# Antibody substitutions against the Rho-binding antiterminator

The target is the Rho-binding antiterminator from Alteromonas sp. 5E99-2: MISCSDYDYIELVCLYKMTVELHFEGFSIIGVAHDTKRNSELLEGIQLIIEDDVQWYPLDTLLAMTAITKNTFFQHLEFSH

The starting antibody Fv, numbered sequentially along each chain: VH: EVQLVESGGGLVQPGGSLRLSCAASEFTYSNYFDSWVRQAPGKGLEWVSVITQGGYTDYADSVKGRFTISRDSSKNTLYLQMNSLRAEDTAVYYCARDDLQTDRIYWGQGTLVTVSS VL: DIQMTQPPSPLFASVGDRVTITCRASQSINIWLAWYQQKPGKAPKLLIYKASTLESGVPSRFSGSGSETEFTLTISSLQPDDFATYYCQQYFGMRWTFGQGTKVEIK

All structures and outcomes here come from computational prediction, not measurement, and real binding may differ.

## VH G54L, D98S, L100V and VL F92L

With these four substitutions, predicted affinity decreases sharply. In the starting design, which is the first template, the VH G54 backbone hydrogen-bonds to target E21, and VH D98 forms a salt bridge with target K70. VL F92 rests against target T69 and pairs its backbone with that of K70, while VH L100 only grazes the surface. Serine cannot replace the aspartate's charge, which may contribute, but the variant has no reliable modelled placement and the cause stays open.

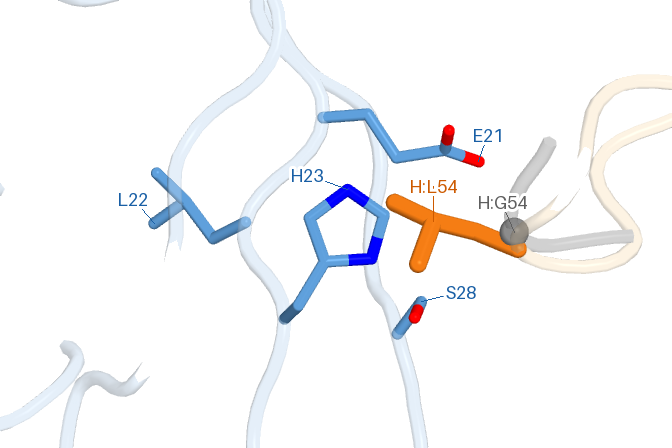
VH G54L overlaid on the template's pose near target E21, H23 and S28, with the old side chain gray, the new one orange and target residues blue. Each close-up shows one of several predicted models, with close polar atoms joined by dashes; the text goes by what most predictions agree on, which may be fewer bonds.

## VH N31S, G55N, D103E and VL W32L

This variant is predicted to bind far worse. In the template, VH N31 hydrogen-bonds to target H76, VH G55 brushes target E21, VH D103 pairs with the charge of target K70, and VL W32 covers target K70 and N71. Glutamate keeps the charge but lengthens its reach, and leucine lacks tryptophan's broad face. Either could disturb the fit, although the new contacts cannot be assigned with confidence.

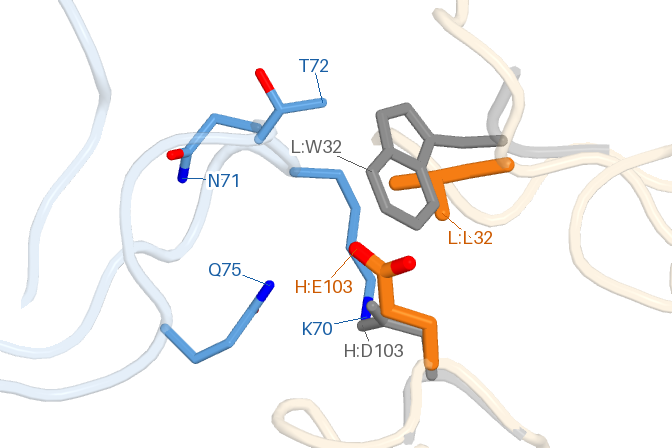
VL W32L and VH D103E overlaid on the template's pose beside target K70, N71, T72 and Q75.

## VH N31S and Q53R

The predicted effect of this pair is strongly negative. VH N31 both touches and hydrogen-bonds to target H76, and the shorter serine may not reach it. VH Q53 lies at the fringe of target E21, where arginine might seem a natural partner, yet no dependable complex emerges. An opposite charge nearby is evidently not enough here.

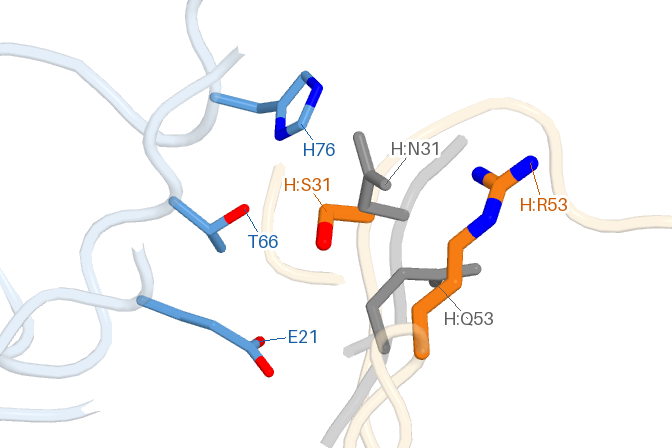
VH N31S and Q53R with target E21, T66 and H76.

## VH F33L and Y56A

Predicted affinity increases when these two aromatic residues are replaced. VH F33 lies against target T66 and I68, whereas leucine only skims I68. At VH 56, alanine keeps the contact that tyrosine makes with target I30, so a methyl group suffices to reach this nonpolar spot. Less bulk may let the loops settle more comfortably, though neither substitution is tested alone. Both enter the template.

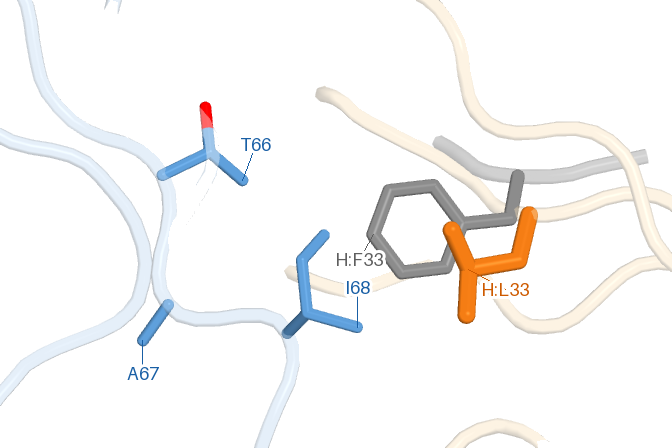
VH F33L with target T66, A67 and I68.

## VH T52I, Q101G and VL M94L, R95H

This combination is computed to be highly unfavorable. The template's VH T52 hydrogen-bonds to target E21, and VL M94 lies across target I30 and I68. VH Q101 and VL R95 have no persistent partner. Isoleucine would put a larger, nonpolar group beside a carboxylate, a plausible cost, but the variant's position on the target is too uncertain to confirm it.

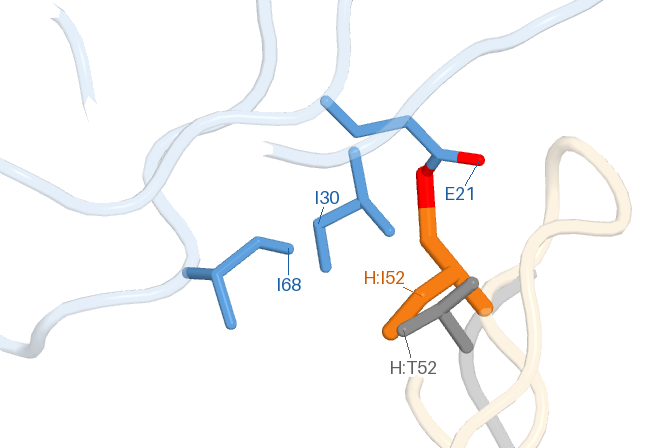
VH T52I with target E21, I30 and I68.

## VH N31M, G55V, D98K and VL F92M

Together these substitutions bring a large decrease in predicted affinity. They remove the VH N31 amide that bonds to target H76 and the VL F92 ring that meets target T69 and K70, and they add a branched side chain at VH 55, near target E21. VH D98K also turns a salt-bridge partner of target K70 into a like charge. Repulsion is a reasonable suspect, though no credible bound arrangement is available to inspect.

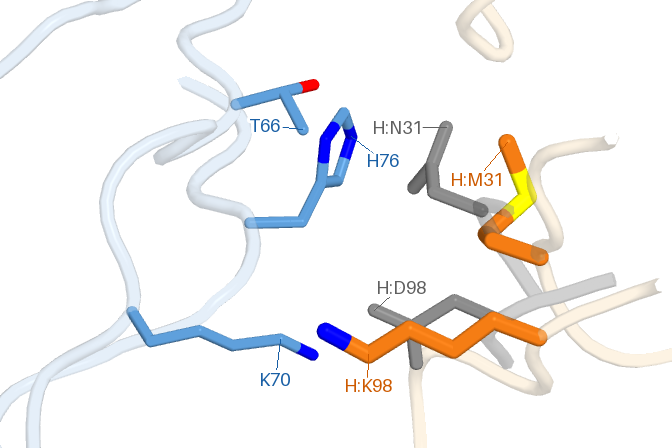
VH N31M and D98K overlaid on the template's pose near target T66, K70 and H76.

## VH D103I and VL Y91V

Predicted affinity is essentially unchanged by this pair. Isoleucine at VH 103 gives up the salt bridge to target K70 but still leans on the lysine, and VL 91 trades ring packing for a backbone hydrogen bond to the same residue. Elsewhere, VH N31 gains contact with target T66, VH L100 with target K70, and VL W32 with target T72. These gains may offset the lost ion pair. The template is kept.

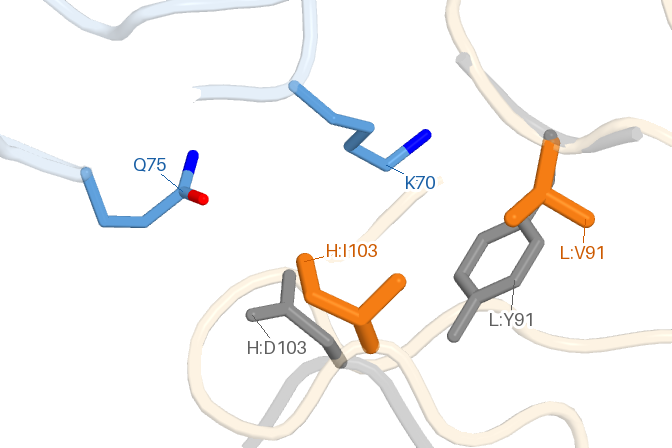
VH D103I and VL Y91V with target K70 and Q75.

## VL G93T

The VL G93T variant is predicted to bind better. Neither glycine nor threonine at this CDR-L3 position holds a lasting contact with the target, so the contacts do not explain the gain. Threonine restricts the backbone more than glycine does and might steady the neighboring VL F92 and M94. The substitution is carried forward.

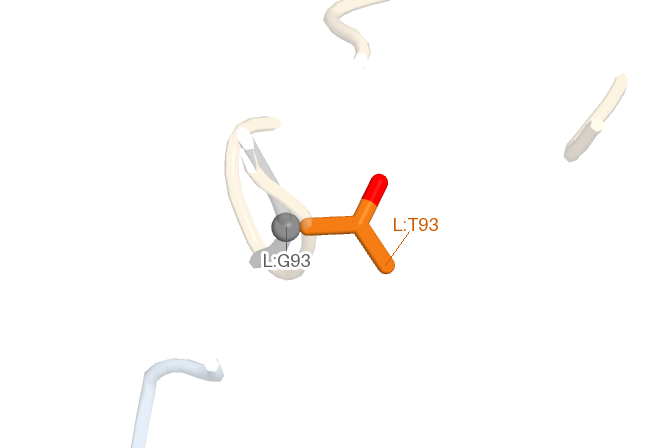
VL G93T, with no target residue near enough to be drawn.

## VH N31D, G54L, A56M and D98E

These four substitutions have a strongly negative predicted effect. In the template, VH N31 touches target H76, the VH G54 backbone bonds to target E21, VH A56 meets target I30, and VH D98 pairs with target K70. The variant cannot be placed reliably. Enlarging two nearby CDR-H2 residues might crowd that loop, and the longer acid might misalign the salt bridge, but these effects cannot be separated.

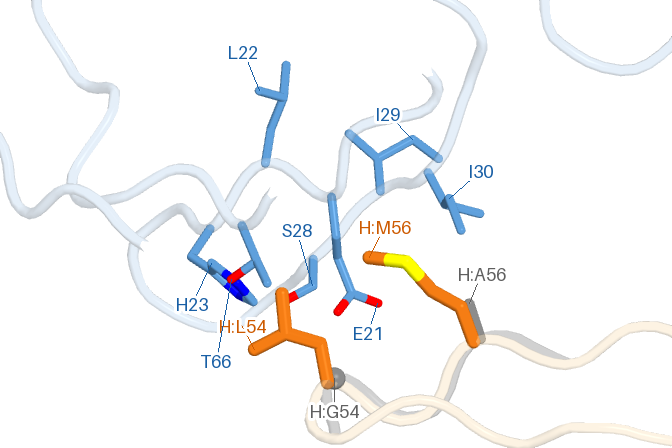
VH A56M and G54L overlaid on the template's pose near target E21, H23, S28 and I30.

## VH T52A

On its own, VH T52A is computed to be very unfavorable. Threonine hydrogen-bonds to target E21, whereas alanine has no hydroxyl and hardly reaches it. VH L33 gains packing against target I68, apparently too little to compensate. In this version of CDR-H2, the loss seems to reflect a polar bond removed with nothing to replace it.

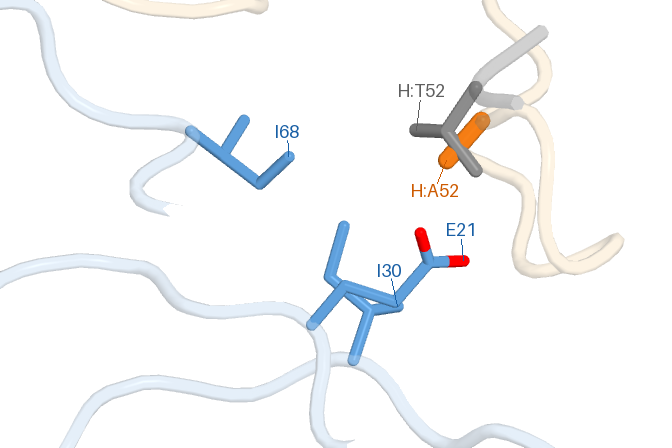
VH T52A with target E21, I30 and I68.

## VH T52A, G54Y, D58Q and VL R95P

When the same alanine comes with these three other substitutions, predicted affinity increases. VH Y54 keeps glycine's backbone bond to target E21 and adds one to target S28. It also nestles among target E21, H23, A64 and H76 and hydrogen-bonds to H76, a setting suited to a flat ring with a polar tip. VH A52 now sits against target E21, and VH Q58 reaches target I30, where aspartate has no stable contact. VL 95 remains without a steady partner.

The neighbors shift too. VH Q53 bonds through its backbone to target E21 and touches target T66, VH L33 meets target I68, and VL M94 leaves target I30. The new backbone bonding may make the threonine hydroxyl dispensable, although the gain belongs to the set as a whole. All four substitutions join the template.

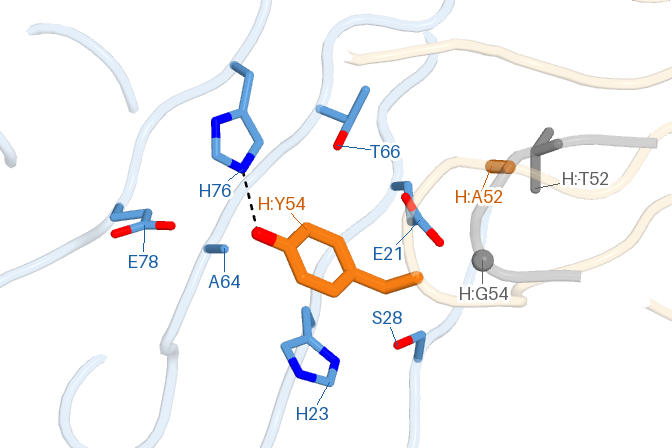
VH G54Y and T52A with target E21, H23, S28, A64 and H76.

## VH G55R

The predicted effect of VH G55R is neutral. Glycine now hydrogen-bonds to target E21 through its backbone, and arginine does the same without forming a salt bridge. The interaction appears to need only the main chain, so the added charge brings no evident benefit. Glycine stays in the template.

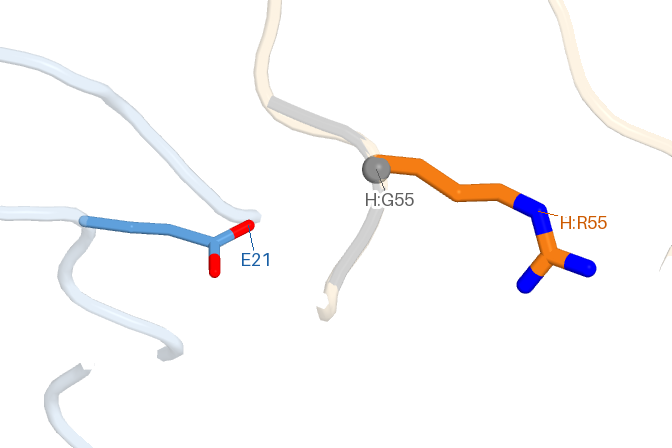
VH G55R with target E21.

## VL T93D

With VL T93D, the design is predicted to bind about as well as before. In the current template, VL T93 touches and hydrogen-bonds to target T69. Aspartate preserves this and adds a hydrogen bond to target T19, whose value may be cancelled by the cost of stripping water from a carboxylate. Threonine is retained.

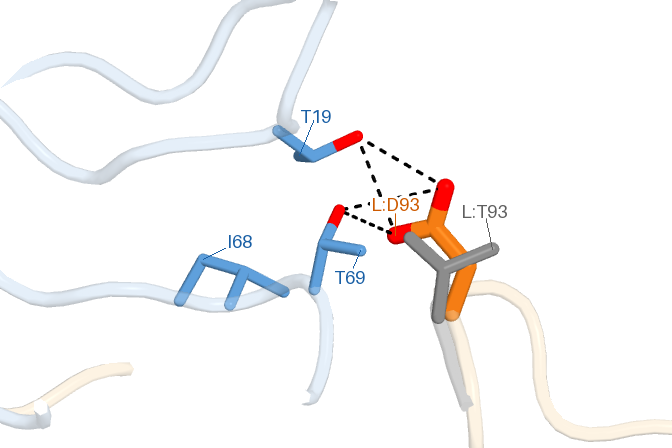
VL T93D with target T19, I68 and T69.

## VH A52T and A56S

Predicted affinity decreases steeply with these two hydroxyl-bearing residues. VH T52 regains its hydrogen bond to target E21 and touches target I30. VH S56 also bonds to E21, but loses alanine's backbone bond to it and the packing against target S28 and I29. The backbones of VH Q53 and Y54 let go of E21 as well. The hydroxyls appear to displace a better arrangement of main-chain bonds, and the pair is not adopted.

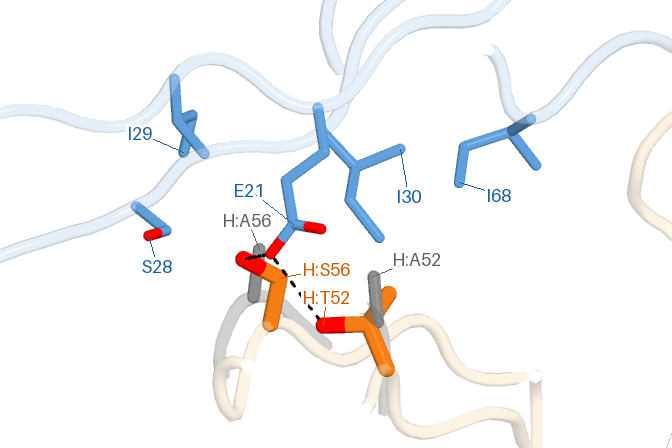
VH A56S and A52T with target E21, S28, I29 and I30.

## VH Y54F and VL Y91S

This pair is computed to be neither favorable nor unfavorable. Phenylalanine at VH 54 loses the hydrogen bond to target H76 but preserves tyrosine's packing and backbone bonds, suggesting that the ring matters more than its hydroxyl. Serine at VL 91 keeps only a glancing contact with target K70, so the tyrosine there seems dispensable. The template is unchanged.

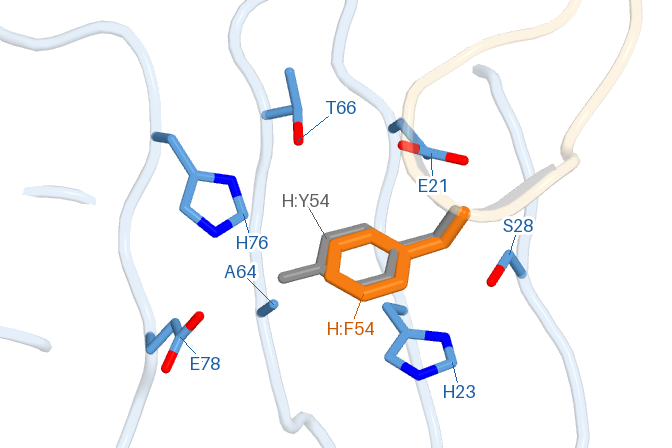
VH Y54F with target E21, H23, S28, A64 and H76.

## The resulting design

The best design carries VH F33L, T52A, G54Y, Y56A and D58Q with VL G93T and R95P. It is predicted to bind far better than the start, and its interface is modelled with confidence.

Its sequence is: VH: EVQLVESGGGLVQPGGSLRLSCAASEFTYSNYLDSWVRQAPGKGLEWVSVIAQYGATQYADSVKGRFTISRDSSKNTLYLQMNSLRAEDTAVYYCARDDLQTDRIYWGQGTLVTVSS VL: DIQMTQPPSPLFASVGDRVTITCRASQSINIWLAWYQQKPGKAPKLLIYKASTLESGVPSRFSGSGSETEFTLTISSLQPDDFATYYCQQYFTMPWTFGQGTKVEIK

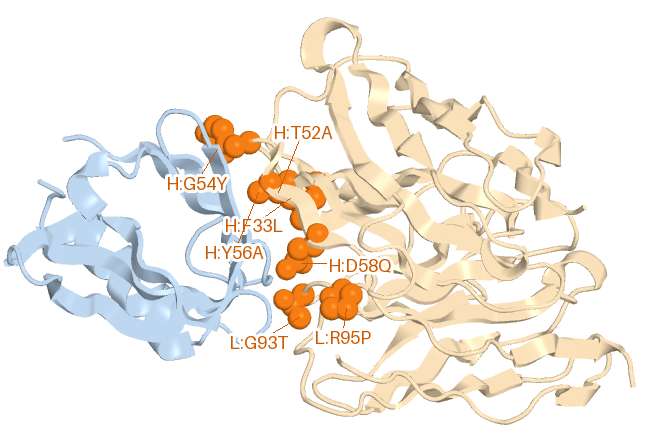
The whole final complex, with the target pale blue, the binder pale orange and side chains that differ from the start as orange spheres.

## What the target wants from a binder

The predictions favor a CDR-H2 that engages target E21 through the backbone of VH 53 to 56. This arrangement goes with alanine at VH 52 and 56 and an aromatic ring at VH 54, laid against target H23, A64 and H76. Nearby, VH Q58 covers target I30, and the nonpolar VH L33 and VL M94 cover target I68.

Target K70 is the other focus, paired with the acidic VH D98 and D103 and flanked by the aromatic VL W32, Y91 and F92. VH 103 and VL 91 tolerate some change, and either threonine or aspartate at VL 93 can bond to target T69. In the framework, VH K64 adds a salt bridge to target E51.

The predictions argue for keeping VH N31 and D98 and VL W32 and F92, since every variant altering them fares far worse, although none is changed alone. They also disfavor removing the VH 52 hydroxyl before the loop's backbone takes over at target E21, and adding hydroxyls at both VH 52 and 56 once it has.